# Residue replacements in a minibinder against an SH3 domain-containing protein

The target was the histone acetyltransferase Rv0428c-like SH3 domain-containing protein from Propionibacteriales.

Target sequence: MQLTPAHLGERVVVRRILPGESGPSGGPAMTDVLGVLEEWGQDTIRVRRADGLLVEIALADAVSGKPIPPPPQPHRRRRPAPE

Starting minibinder: HLSAYEKRFLRYFKKLSPKMSESQKKEAIKNIDNYKKKGGSVEDIFYMYLSVKDVLKVIKELQ

A model of the two together, with the target as the first chain:
Amino acid sequence: MQLTPAHLGERVVVRRILPGESGPSGGPAMTDVLGVLEEWGQDTIRVRRADGLLVEIALADAVSGKPIPPPPQPHRRRRPAPE
Amino acid sequence: HLSAYEKRFLRYFKKLSPKMSESQKKEAIKNIDNYKKKGGSVEDIFYMYLSVKDVLKVIKELQ
Repeated sequence: MQLTPAHLGERVVVRRILPGESGPSGGPAMTDVLGVLEEWGQDTIRVRRADGLLVEIALADAVSGKPIPPPPQPHRRRRPAPE
Repeated sequence: HLSAYEKRFLRYFKKLSPKMSESQKKEAIKNIDNYKKKGGSVEDIFYMYLSVKDVLKVIKELQ
């Protein structure tokens, strides 16, 4: 995995194993988590999604991860007006 | 629905087709909505299939 604690505060994508689930081809089910790397613990990381959800990922389940550029945001540098 | 930018990005997706299989392309298109729900953009899914450099090149061409 290319992520390190030096990437705290950066936008990242992490592909993780979903324990106890099978993927379409019969291997482990996986999903991608996209957001800001907010915490780096001893054996977990936490990624804050743009919708505000904080996702905790065990490092043992992280198949790959890397920092990615900020999204192109023509008008959404902050949260838009409340719904 | 896709924005005008997203439609243009996906049109350039055909130029990237030689680097991706038809299966990979279908998977990427199916997952676009999931990435957008997580606060990502249409190009964010391609970082899992293509190098960051290749994706950034397409983004630059669309500016």

All structures and effects on binding described here were computed, not measured.

## Design 1: Y47W and M48Y

Binder residues Tyr47 and Met48, both in helix 3, were replaced with larger aromatics. Their contacts were unknown, because the starting design could not be placed reliably on the target. Predicted binding was reduced, and the variant's placement was also uncertain. The starting sequence remained the parent, meaning the best design so far.

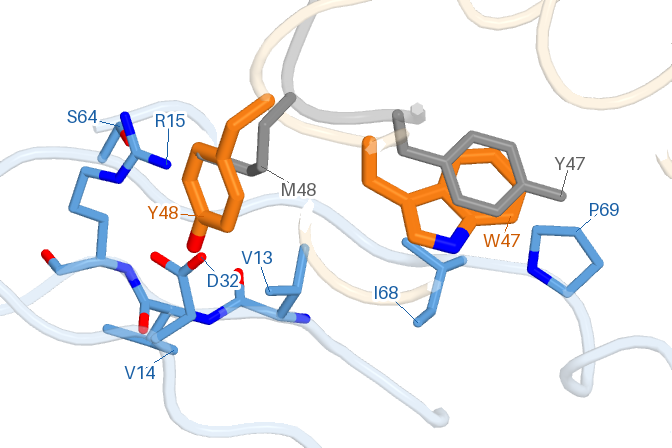
Y47W and M48Y with target Val13, Val14, Arg15, Asp32, Ser64, Ile68 and Pro69, showing old side chains in gray, new ones in orange and target residues in blue. Throughout, dashed lines are the polar contacts of just the one model drawn; only those that persist from model to model count as bonds in the text.

## Design 2: Y47L and L50K

Binder Tyr47 became leucine and loop residue Leu50 became lysine; neither had known partners. This design underperformed the parent in silico. No dependable binding geometry emerged to explain why.

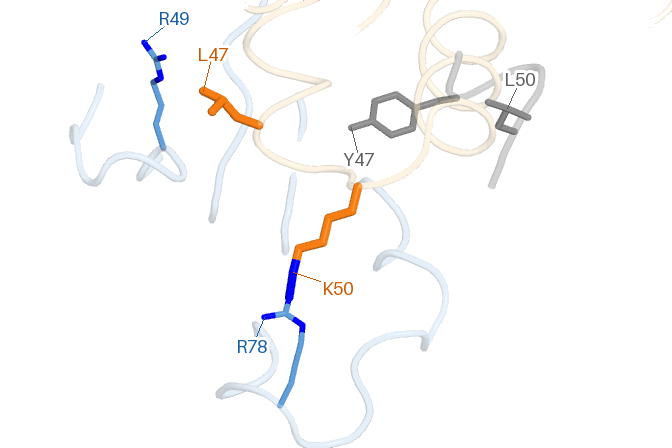
Y47L and L50K with target Arg49 and Arg78, the parent overlaid on the variant's pose.

## Design 3: L50Q

The binder's Leu50 was changed alone, to polar glutamine. The replacement was expected to hurt binding, although the contacts of both residues were unresolved.

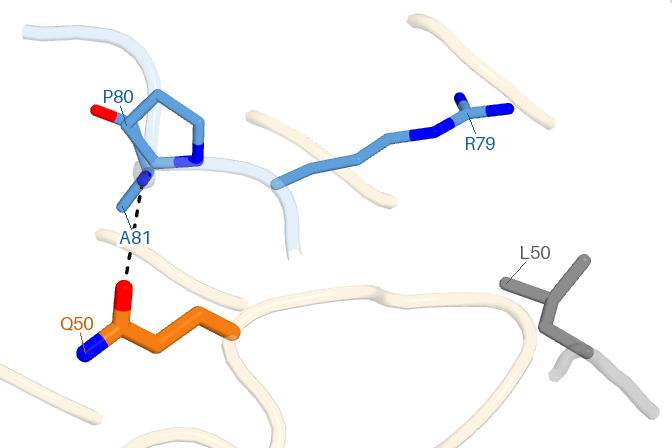
L50Q with target Arg79, Pro80 and Ala81, the parent overlaid on the variant's pose.

## Design 4: Y35F and L50I

Tyr35 in binder helix 2, its partners also unknown, lost its hydroxyl, while Leu50 became isoleucine. Predicted binding fell. Both changes were conservative, and the modelled complex was too uncertain to suggest a cause.

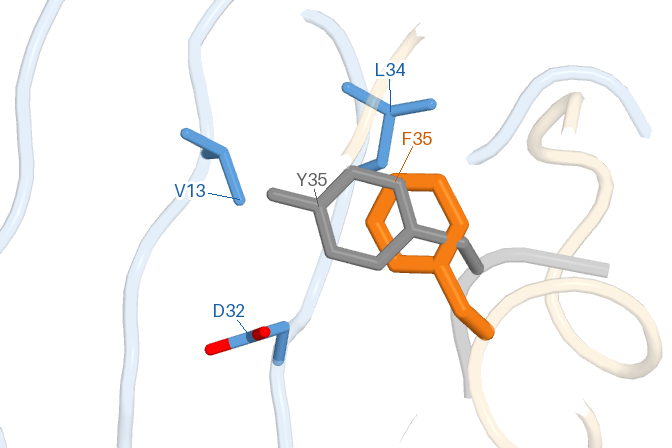
Y35F with target Val13, Asp32 and Leu34, the parent overlaid on the variant's pose.

## Design 5: M48Q

Glutamine, similar in length but more polar, replaced binder Met48. The variant underperformed in silico, again with no trustworthy contacts to interpret.

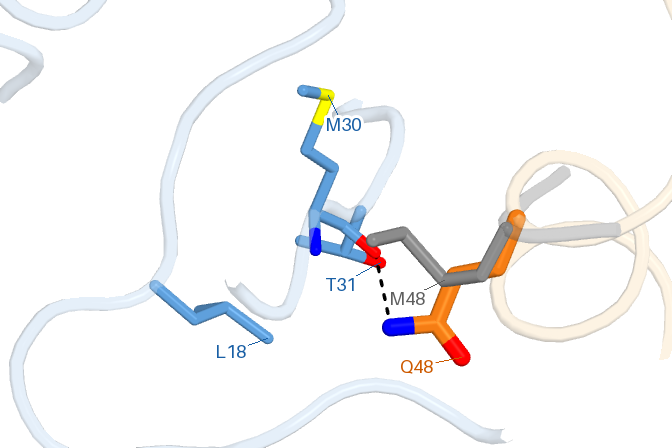
M48Q with target Leu18, Met30 and Thr31, the parent overlaid on the variant's pose.

## Design 6: G39I and M48Y

M48Y returned alongside isoleucine in place of Gly39, a binder loop residue without established contacts. Together they were expected to hurt binding. Losing glycine can strain a loop, but the unsettled pose left that idea untested.

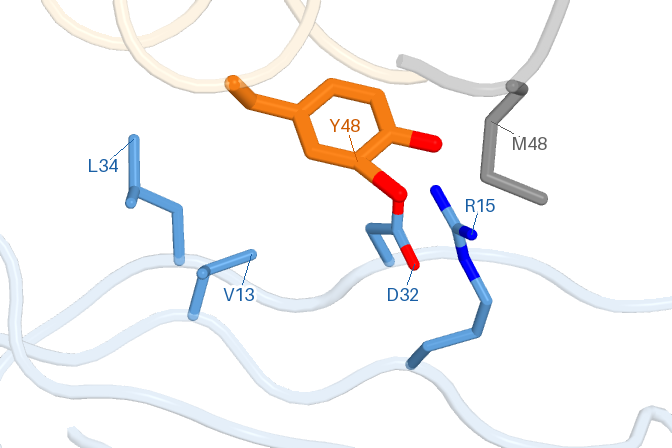
M48Y with target Val13, Arg15, Asp32 and Leu34, the parent overlaid on the variant's pose.

## Design 7: K19L

Lys19 in binder helix 1, whose contacts were likewise unknown, became leucine. Predicted binding improved, and this design became the parent.

The binder now adopted a well-defined pose, yet Leu19 made no consistent contact with the target. Its effect may have been indirect, perhaps through stabilizing the binder's fold.

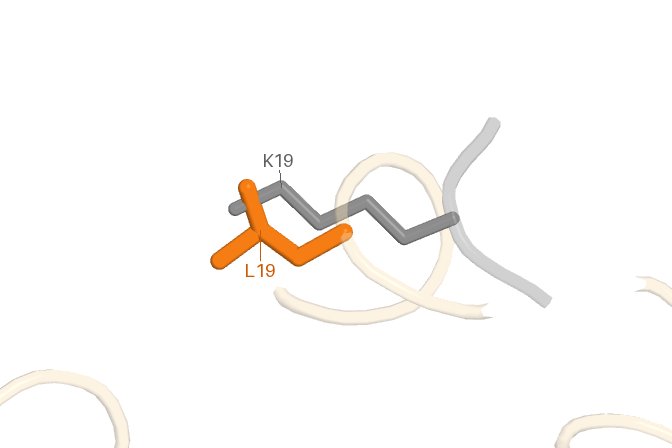
K19L, with no target residue near enough to be drawn.

## Design 8: E27F and E43Q

Two binder glutamates were replaced with neutral residues. In the new parent, Glu27 in helix 2 formed a salt bridge with target Arg15, and Glu43 in helix 3 rested against target Pro72.

Predicted binding was greatly reduced, and the binder could no longer be placed reliably. Loss of the salt bridge was a plausible cause, though E43Q may have contributed.

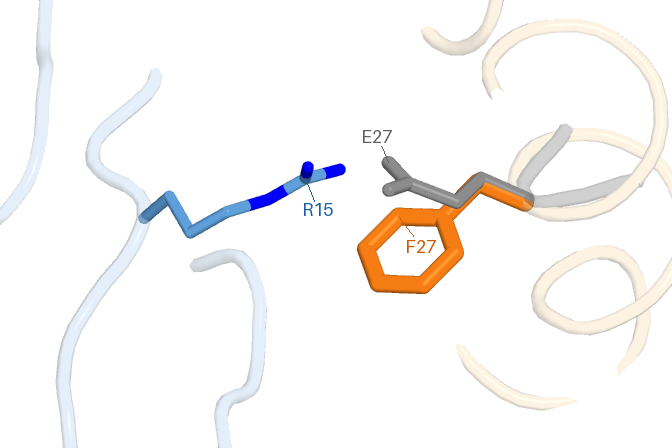
E27F with target Arg15, the variant overlaid on the parent's pose.

## Design 9: N34E and Y47T

Binder Asn34 in helix 2 became glutamate, and Tyr47 became threonine. Asn34 had hydrogen-bonded to target Thr31 and the backbone of target Asp32. Tyr47 had lain against target Ile68 and Pro69, with a backbone hydrogen bond to target Lys66.

The design underperformed by a wide margin in silico, and its pose became uncertain. Threonine may have been too small to cover the nonpolar patch, or Glu34 may have been repelled by target Asp32.

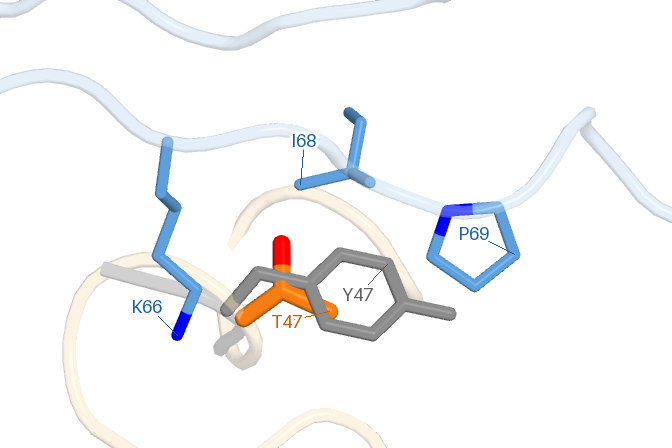
Y47T with target Lys66, Ile68 and Pro69, the variant overlaid on the parent's pose.

## Design 10: K38R and Y49W

Arginine replaced Lys38 in binder helix 2, and tryptophan replaced Tyr49 in helix 3. Lys38 had hydrogen-bonded to the target's Thr31 and Asp32 backbone while touching its like-charged Arg49. Tyr49 had hydrogen-bonded to target Arg15.

The pair was expected to hurt binding. Arg38 kept the other contacts but lost the bond to Thr31, and Trp49 merely leaned against Arg15. Either missing hydrogen bond could have mattered, since similar side chains need not place their polar atoms alike.

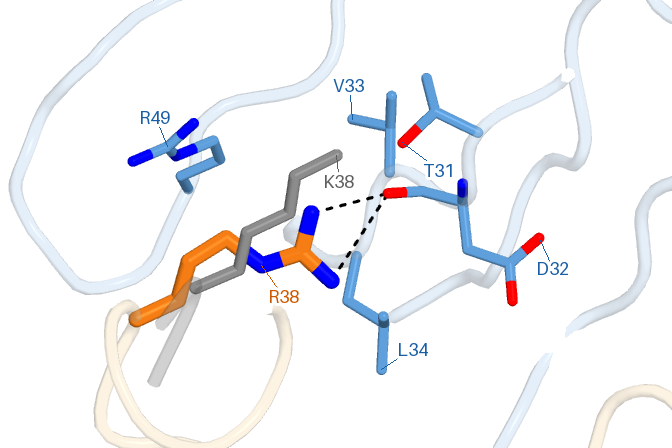
K38R with target Thr31, Asp32, Val33, Leu34 and Arg49.

## Design 11: Y47I

Binder Tyr47, the partner of target Lys66, Ile68 and Pro69, was changed alone to isoleucine. Predicted binding dropped sharply, and no reliable pose remained.

Hydrophobicity alone was apparently insufficient, and tyrosine's particular shape may have suited this surface. The designs carrying tryptophan, leucine or threonine here fitted that reading, although each included a second replacement.

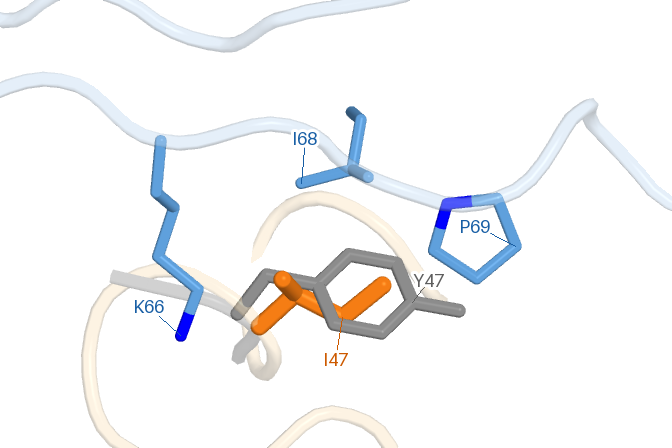
Y47I with target Lys66, Ile68 and Pro69, the variant overlaid on the parent's pose.

## Design 12: N31Q and L56I

Asn31 in binder helix 2, which grazed target Arg15 and Asp32, became glutamine. Leu56 in helix 4, which sat against target Pro69, became isoleucine.

Predicted binding was essentially unchanged, so the parent was kept. Gln31 brushed only Asp32, and Ile56 still met Pro69. The replacements probably preserved what these positions supplied.

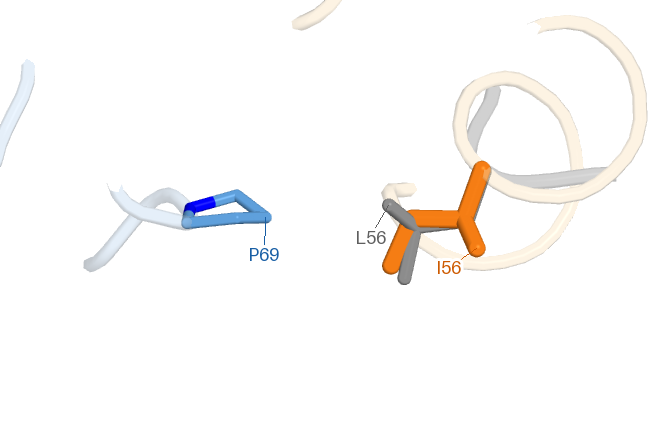
L56I with target Pro69.

## Design 13: Y35Q and K38D

Binder Tyr35 became glutamine and Lys38 became aspartate. Tyr35 had hydrogen-bonded to target Asp32 and packed against both it and Leu34. Lys38 had bonded to target Thr31 and Asp32, beside Arg49.

In silico, the variant underperformed. Asp38 gained a salt bridge with target Arg49, but lacked lysine's hydrogen bonds and approached the like-charged target Asp51. Gln35 found no lasting partner. As the pose shifted, binder Met48 traded target Arg15 for Asp32, and binder Tyr49 lost its bond to Arg15. These losses seemingly outweighed the new salt bridge.

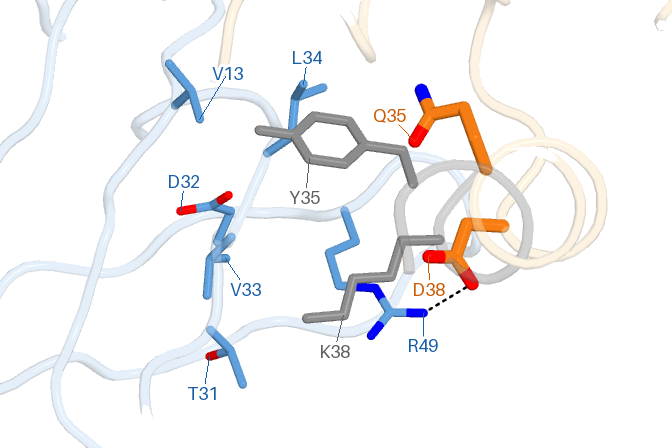
Y35Q and K38D with target Val13, Thr31, Asp32, Val33, Leu34 and Arg49.

## Design 14: D44W

Tryptophan replaced Asp44 in binder helix 3, which had formed a salt bridge with target Arg11 and touched target Leu34. This single replacement was expected to hurt binding severely, and it left the binder's position uncertain. The lost charge pair, the added bulk or both were likely responsible.

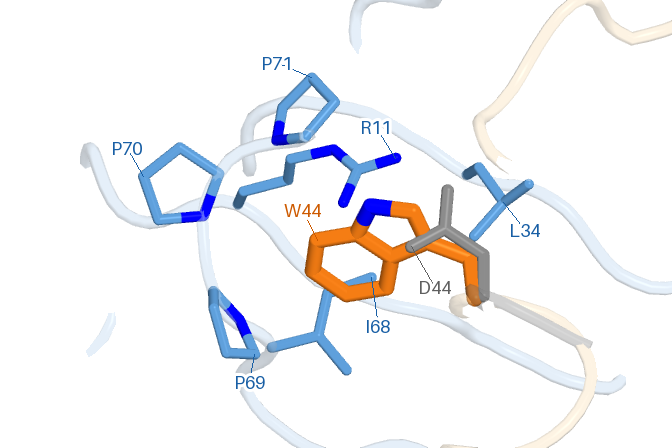
D44W with target Arg11, Leu34, Ile68, Pro69, Pro70 and Pro71, the variant overlaid on the parent's pose.

## Design 15: K30S and G40W

Lys30 in binder helix 2, which had no persistent target contact, became serine. Loop residue Gly40, which only skimmed target Leu34, became tryptophan. The design far outperformed the parent in silico, and both replacements were carried forward.

Trp40 spread over target Val13, Asp32, Val33 and Leu34, while Ser30 stayed unengaged. The pose shifted, bringing binder Met48 against target Asp32 and binder Val52 against target Ile68. Binder Tyr35 left target Leu34, and binder Lys38 moved away from target Arg49. Covering this largely nonpolar strand surface with a broad ring was the likeliest benefit, although G40W was never tested alone.

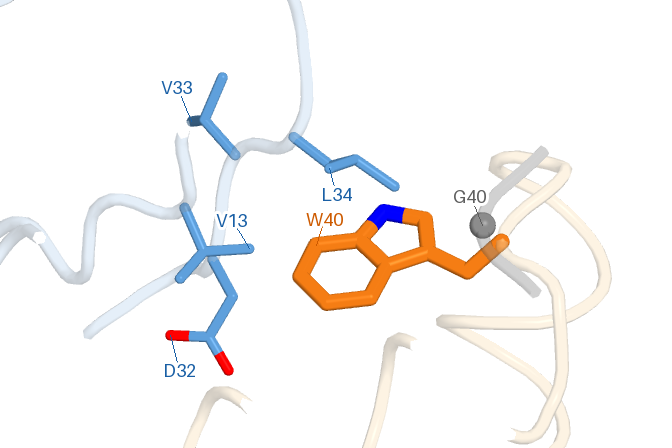
G40W with target Val13, Asp32, Val33 and Leu34.

## Design 16: E27D and M48I

Binder Glu27, salt-bridged to target Arg15, was shortened to aspartate. Binder Met48, in contact with target Val13, Arg15 and Asp32, became isoleucine. Predicted binding improved, and both were retained.

Asp27 preserved the salt bridge, while Ile48 kept Val13 and Asp32 but no longer touched Arg15. Less flexible side chains may have been easier to hold in place, but the contacts alone did not explain the gain.

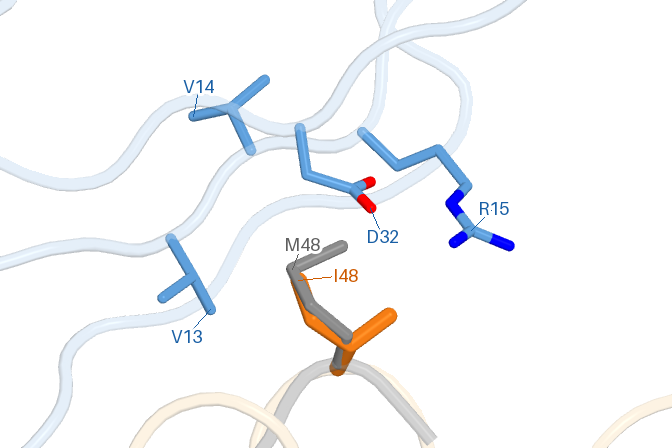
M48I with target Val13, Val14, Arg15 and Asp32.

## The final design

Design 16 was the best overall. Carrying K19L, E27D, K30S, G40W and M48I, it far outperformed the start in silico and had a confidently predicted interface.

Final sequence: HLSAYEKRFLRYFKKLSPLMSESQKKDAISNIDNYKKKGWSVEDIFYIYLSVKDVLKVIKELQ

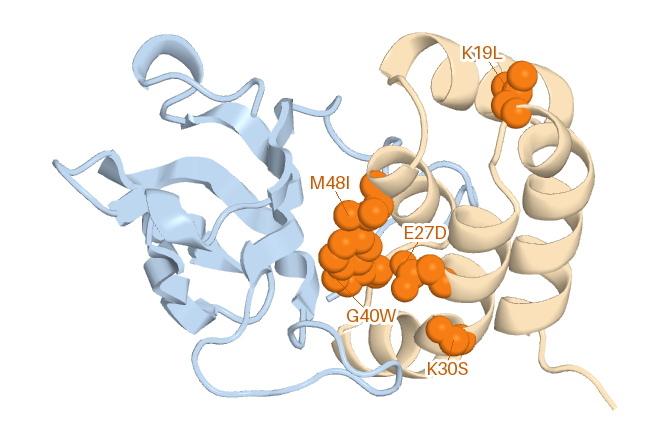
The whole final complex, with the target pale blue, the binder pale orange and side chains that differ from the start as orange spheres.

## What this target wants from a binder

The predictions favored acidic residues at binder positions 27 and 44, facing target Arg15 and Arg11 respectively. On the strands around target Val13 and Asp32, they favored a large aromatic at binder position 40 and a compact hydrophobic residue at 48, though each arrived with another replacement. Hydrogen bonds came from binder Tyr35 to target Asp32, binder Lys38 to target Thr31 and Asp32, and binder Tyr49 to target Arg15.

Against target Ile68 and Pro69, the preferred arrangement was binder Tyr47 with aliphatic side chains at 52 and 56, while the backbone at 47 and 50 bonded to target Lys66. Leucine was also favored at binder position 19, outside the interface.

The predictions argued most directly against isoleucine at binder position 47 and tryptophan at 44. Paired replacements also cautioned against removing the acids at 27 and 43 together, or disturbing the hydrogen bonds from 35, 38 and 49, even in exchange for a new salt bridge.